# Substitutions in an antibody Fv against an SCP2 domain-containing protein

The target is an SCP2 domain-containing protein from Candidatus Marsarchaeota group 2.

Target sequence: MAVFPSPEWLDNYVEALNSDPEFSRSTKGWVWVILFIVEEDGSKHSPGFLIEIADGVCRGHKYYVDAGSVNSPYRIWGPRQAWLDLIQGRIDPTKALGQGRIHVSANQATLGRFVETAKTLLSCLAAVQSDT

Starting Fv, numbered sequentially along each chain: VH: EVQLVQSGAEVKKPGSSVKVSCKASGGTFRNDYISWVRQAPGQGLEWMGGIIVIYSDTNYAQKFQGRVTITADESTSTAYMELSSLRSEDTAVYYCAREDFIPKGKPKFSWGQGTLVTVSS VL: NFMLTQPHSVSESPGKTVTISCTRSSGRINSPLLYWYQQRPGSAPTTVIYRGTNRLSGVPDRFSGSIDSSSNSASLTISGLKTEDEADYYCQSIDTSLRAKVFGGGTKLTVL

The predicted pose of the binder on its target:
Amino acid sequence: MAVFPSPEWLDNYVEALNSDPEFSRSTKGWVWVILFIVEEDGSKHSPGFLIEIADGVCRGHKYYVDAGSVNSPYRIWGPRQAWLDLIQGRIDPTKALGQGRIHVSANQATLGRFVETAKTLLSCLAAVQSDT
Amino acid sequence: EVQLVQSGAEVKKPGSSVKVSCKASGGTFRNDYISWVRQAPGQGLEWMGGIIVIYSDTNYAQKFQGRVTITADESTSTAYMELSSLRSEDTAVYYCAREDFIPKGKPKFSWGQGTLVTVSS
Amino acid sequence: NFMLTQPHSVSESPGKTVTISCTRSSGRINSPLLYWYQQRPGSAPTTVIYRGTNRLSGVPDRFSGSIDSSSNSASLTISGLKTEDEADYYCQSIDTSLRAKVFGGGTKLTVL
Repeated sequence: MAVFPSPEWLDNYVEALNSDPEFSRSTKGWVWVILFIVEEDGSKHSPGFLIEIADGVCRGHKYYVDAGSVNSPYRIWGPRQAWLDLIQGRIDPTKALGQGRIHVSANQATLGRFVETAKTLLSCLAAVQSDT
Repeated sequence: EVQLVQSGAEVKKPGSSVKVSCKASGGTFRNDYISWVRQAPGQGLEWMGGIIVIYSDTNYAQKFQGRVTITADESTSTAYMELSSLRSEDTAVYYCAREDFIPKGKPKFSWGQGTLVTVSS
Repeated sequence: NFMLTQPHSVSESPGKTVTISCTRSSGRINSPLLYWYQQRPGSAPTTVIYRGTNRLSGVPDRFSGSIDSSSNSASLTISGLKTEDEADYYCQSIDTSLRAKVFGGGTKLTVL
């Protein structure tokens, strides 16, 4: 069990993604480089992590203590509590996005597809055994 | 379909450098991921590093970090691997291999013919 | 960091079936990160299986790949063995935290 968020937790999340047939199916034919940002009140920095997806497979990842300077065309972010609620299954991804607890950013042409990809990625959070 | 043709065999002295080329034809080079893999005599395959051509994004095996440089030239559809500070244990056949980074239809995989690099005094 | 362990050699008669194993030492073995290569004596490797179970175009259907989660291993199975199948076989996976390819040690298949 790894602390959320952490490098070890991220390793486990990527393993869960690559074990999920729905992740493979929903990302097949696409290339995504996605920054996740865990916003923390009272902290100097928001931690985050980058994942690199190509054609149904996560091929790389990197953890950041401070995600603020990281560039990515695709972003998913929200306050720490929203992430914890997703991890613990208290809210589903569609509700988290619809209620504005989790936000996404993408270019106009790919936004609809990116929202569907984000739902898949967020749904996999509950598969990761996490120490909160 | 996609062919990879590598530069010819080289004989090098310890402490020198070697640069092996890998020219691609029959595909869209900028959409490729190119790996470099070596094989010492009688040994298995060893990954050295790779490049995502469209981004010029390189990554190297930890063992070779600081000695290997991988580059790509889109205008000539050619990838290069340069290994410096050569030692006798660097004697090997060096292969390039490509796979799709940007997907287009059925995945295609190709290996170059290999380049023998012999390091001897 | 993980290692992929393969048997050093396997042998079997023409027409029979052989299975070559590939065991991951730490972390979970995953089908999308798993590849198999064939290398005949004196030749460059060729890709046989990509993403765990998919045969590359032109590879006979008697070649198949599989994953066994309980043993944390992958397998390449070759049925109806032919003398032309005599080669070295390598598995390969990806360490996503390092963005690095990891090869198994290779297995020499002899067809007797």

Every structure, gain and loss described here is a computational estimate, not a measurement.

## The VL loops and the contacts with target R59

The first candidate makes VL Y35M in the starting design, where the tyrosine hydrogen bonds to target R59. The substitution is a large predicted loss for binding. The variant has no reliable bound model, but methionine lacks the tyrosine hydroxyl, so the missing hydrogen bond is a likely cause.

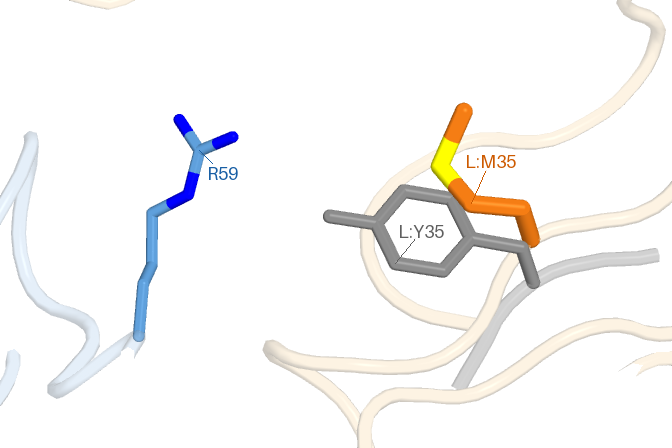
VL Y35M beside target R59, with the old side chain in gray, the new one in orange and the target in blue. Only one of the repeated predictions is pictured each time, with dashes for its possible hydrogen bonds; the discussion ignores those that don't recur across predictions.

Next is VL P32K+R99S. The proline rests against target V57, and the arginine forms a salt bridge with target E52. Given this pair, the variant is expected to fall short of the current lead, still the starting design, in binding. Its placement is uncertain. A charge beside a hydrophobic valine and a missing salt bridge could each hurt, and this candidate cannot separate them.

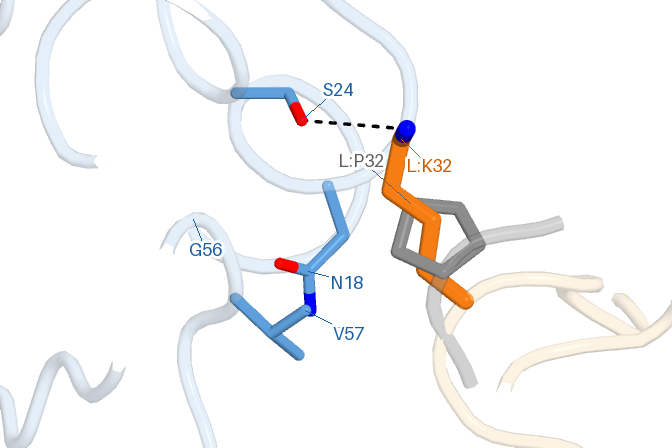
VL P32K with target N18, S24, G56 and V57.

VL G27Y+N30K changes a glycine that only grazes target E15 and an asparagine that lies against target N18 and hydrogen bonds to target S19. The pair is predicted to make the Fv bind far worse, and no trustworthy contacts emerge. Tyrosine may disturb a loop shape that glycine allows, or lysine may be too long to reproduce the asparagine's polar contact.

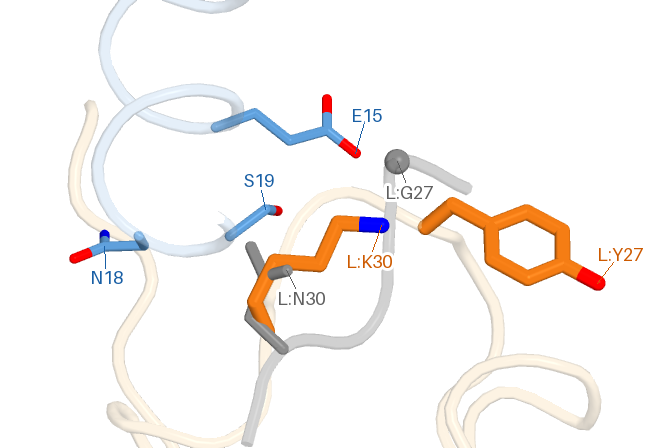
VL G27Y+N30K with target E15, N18 and S19.

VL R99Q changes only the arginine that pairs with target E52. Under this substitution, computed binding is far worse, with no dependable structure. Glutamine can hydrogen bond but is neutral, which suggests that the charge matters. Serine also removes that charge, though, and the contacts do not explain why VL P32K+R99S loses less.

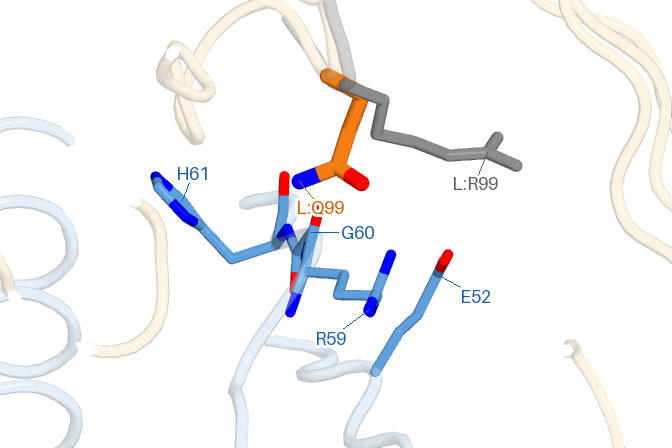
VL R99Q overlaid on the earlier design's pose, with target E52, R59, G60 and H61.

VL T96F replaces a threonine that nestles against target V14 and R59 and hydrogen bonds to target H61, both backbone to backbone and through its side chain. If it is engineered in, the target is expected to find the Fv a much looser partner. The model does not settle on a binding mode. Phenylalanine has no hydroxyl, and its bulk may push the paired backbones apart.

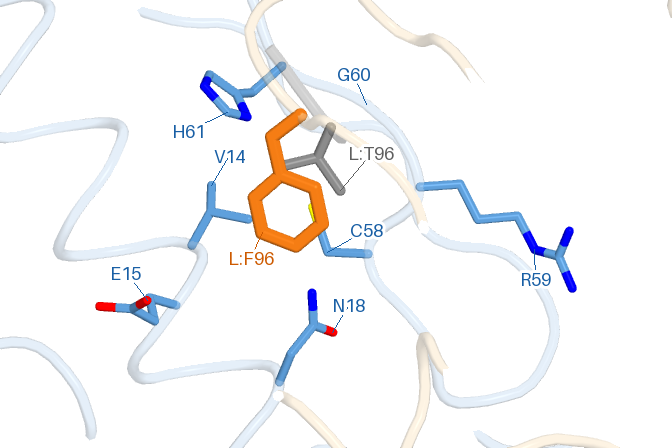
VL T96F overlaid on the earlier design's pose, with target V14, E15, N18 and C58 through H61.

VL R28L alters a residue that leans on target E15 and hydrogen bonds to it through its own backbone. With leucine, the Fv is predicted to grip the target worse, and its new contacts are uncertain. Leucine retains the backbone groups, so the cost may come from replacing a positive side chain with a greasy one beside an acid.

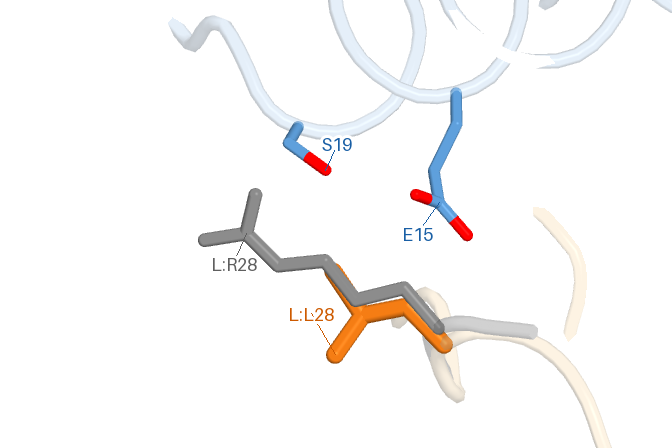
VL R28L with target E15 and S19.

On the other chain, VH E99A replaces the CDR-H3 glutamate that forms a salt bridge with target R59. This is a large computed loss for binding. No convincing complex results, but alanine can neither reach as far nor offset the arginine's charge, which probably accounts for the drop.

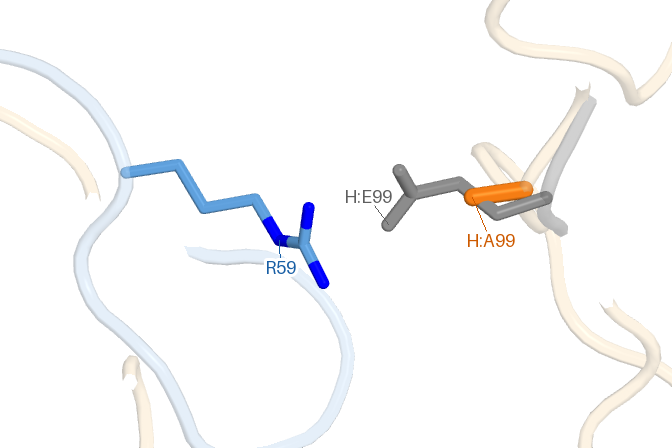
VH E99A overlaid on the earlier design's pose, with target R59.

VH P103H+VL T96N changes a proline touching target G29 and D55, together with the threonine bonded to target H61. Given both, the variant is expected to fall far short of the current lead in binding, and it cannot be placed reliably. Losing proline may loosen CDR-H3, while asparagine, though polar, may not match threonine's shape. Neither can be singled out.

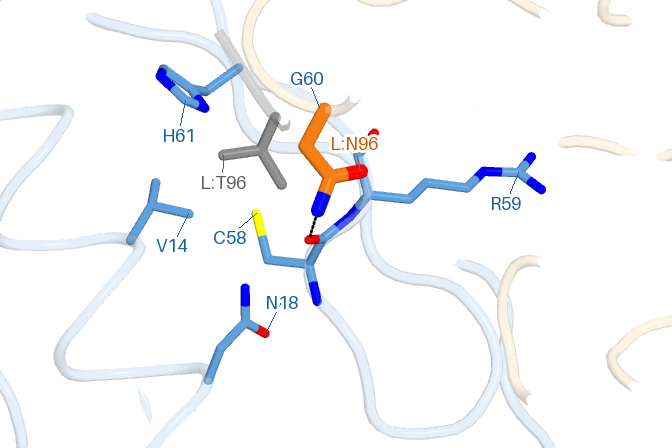
VL T96N with target V14, N18 and C58 through H61.

VL R28D returns to the arginine beside target E15. The prediction is that it makes the Fv bind far worse, again without a clear bound structure. Together with the leucine result, this fits an electrostatic reading: next to the target's glutamate, positive does best, neutral worse and negative worst.

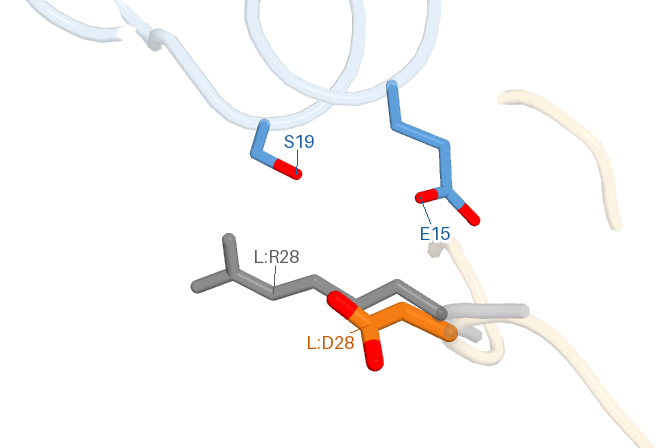
VL R28D with target E15 and S19.

VH E99W puts a large aromatic in place of the glutamate paired with target R59. Under this substitution, modelled binding is worse, though less so than with alanine. The geometry is unresolved. Both variants give up the salt bridge, and tryptophan might recover a little by stacking against the arginine, but that is conjecture.

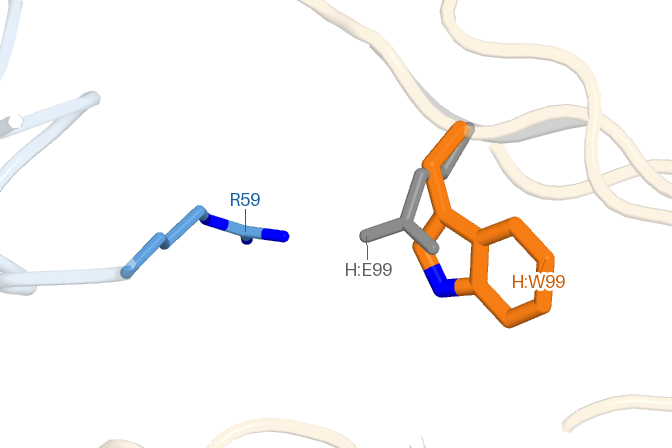
VH E99W overlaid on the earlier design's pose, with target R59.

VL P32Y changes just the proline that sits on target V57. With tyrosine built in, the Fv is predicted to be a far looser partner. There are no reliable contacts to inspect, but the ring may be too large for the space beside the valine. None of the substitutions so far is carried forward.

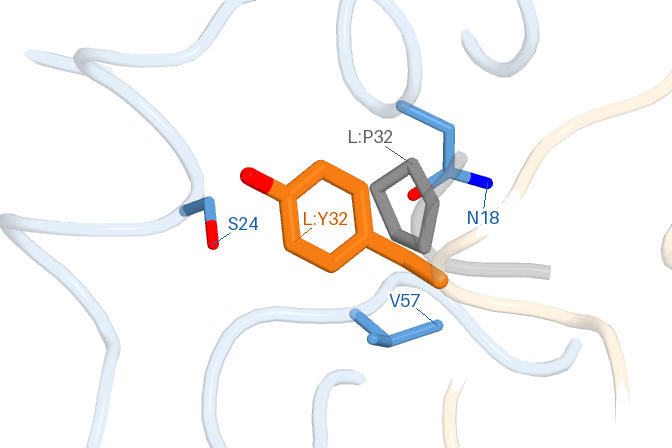
VL P32Y with target N18, S24 and V57.

## Around target E52 and D55

VH D57T replaces a CDR-H2 aspartate lying close to target E52, which is also negative. With threonine, the Fv is predicted to grip the target better, and this candidate becomes the current lead. VH T57 makes no steady contact with the target, so the gain probably comes from relieving repulsion. A substitution can help simply by removing an unfavorable neighbor.

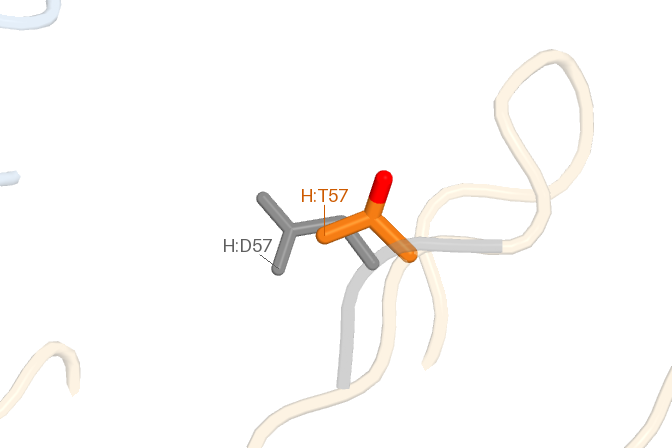
VH D57T, with no target residue near enough to be drawn.

On that background comes VL R51Y. This CDR-L2 arginine forms a salt bridge with target D55, hydrogen bonds to its backbone, and lies against both it and target V57. The substitution is a large predicted loss for binding and is not kept. The resulting complex is too uncertain to read. Tyrosine could offer packing, but it cannot supply the charge and may not reach the backbone in the same way.

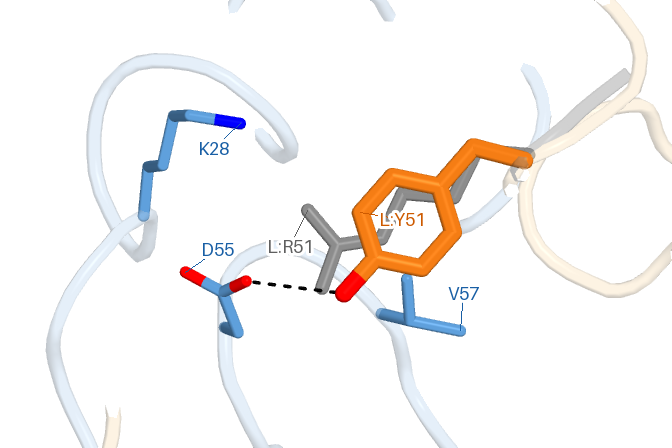
VL R51Y with target K28, D55 and V57.

## The strand surface around target V31, V33 and V57

VH F101L changes the CDR-H3 phenylalanine resting on target V31. Given leucine, the variant is expected to surpass the current lead in binding by a wide margin, and it takes over, carrying VH D57T along.

VH L101 touches target A54 as well as V31. Nearby, VH Y55 now hydrogen bonds to the backbone of target V31 and presses against target V31 and V33. Some contacts disappear: VH P103 with target G29, VL N30 with target N18, and the backbone hydrogen bond from VL R28 to target E15. A plausible reading is that the smaller side chain stays hydrophobic while letting VH settle closer to the strands, which outweighs those losses.

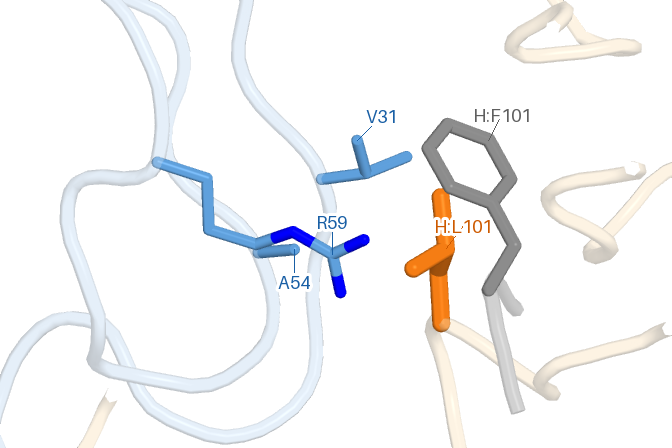
VH F101L with target V31, A54 and R59.

VH T57Y+VL P32L replaces a threonine that only brushes target V33 and E52, and the proline on target V57. The pair is predicted to make the Fv bind better, and both substitutions are kept.

VH Y57 lies across target V33, L50 and E52 and hydrogen bonds to that glutamate, while VL L32 maintains the contact with target V57. Elsewhere, VH I102 meets target G29 and VL R99 meets target K62. VH P103 leaves target D55, and VL R51 is no longer near the like charge of target K28. Tyrosine seems suited to this mixed patch, offering a ring to the hydrophobic residues and a hydroxyl to the acid. Still, neither substitution is tested alone, so the gain belongs to the pair.

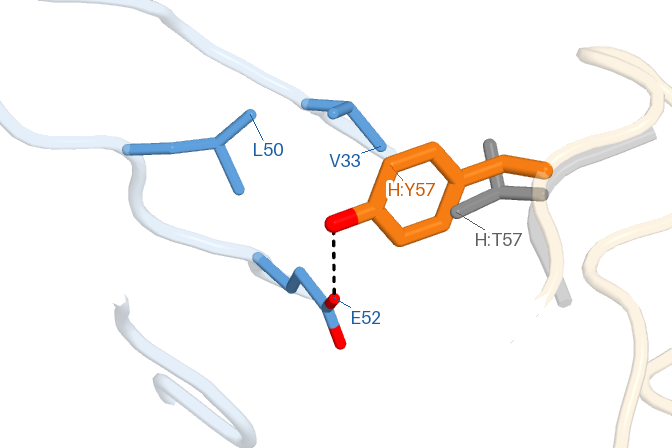
VH T57Y with target V33, L50 and E52.

## What this target wants from a binder

The best design overall carries VH D57Y+F101L and VL P32L relative to the start, and its predicted binding is far better.

Final Fv: VH: EVQLVQSGAEVKKPGSSVKVSCKASGGTFRNDYISWVRQAPGQGLEWMGGIIVIYSYTNYAQKFQGRVTITADESTSTAYMELSSLRSEDTAVYYCAREDLIPKGKPKFSWGQGTLVTVSS VL: NFMLTQPHSVSESPGKTVTISCTRSSGRINSLLLYWYQQRPGSAPTTVIYRGTNRLSGVPDRFSGSIDSSSNSASLTISGLKTEDEADYYCQSIDTSLRAKVFGGGTKLTVL

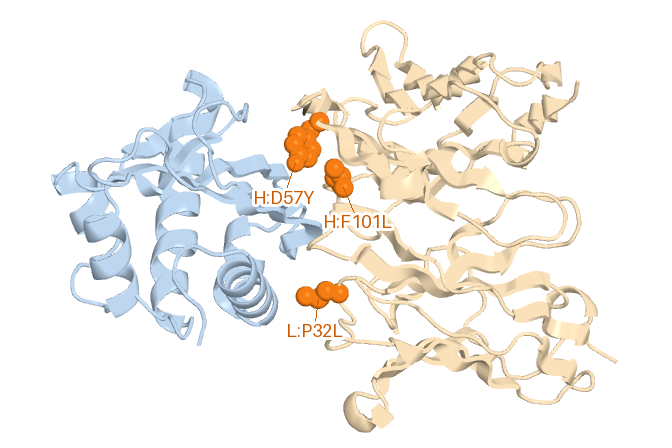
The whole final complex, with the target in pale blue, the Fv in pale orange and the side chains that differ from the start as orange spheres.

The predictions favor matched charges. In the confidently modelled final complex, VH E99 pairs with target R59, VL R99 with target E52, and VL R28 with target E15. They also favor arginine at VL 51, which retains its hydrogen bond to the backbone of target D55, and a compact threonine at VL 96 against target H61. Tyrosine is preferred over methionine at VL 35, although its bond to target R59 is not among the final contacts.

On the hydrophobic strand surface, the models favor leucine over phenylalanine at VH 101, facing target V31 and A54. Tyrosines at VH 55 and 57 combine packing with hydrogen bonds. VL 32 accommodates a modest nonpolar residue, proline or leucine, against target V57.

The predictions argue against placing an acid at VH 57 or VL 28, beside target E52 or E15, and against neutralizing the salt-bridging residues. They also disfavor bulky aromatics at VL 32, 51 and 96.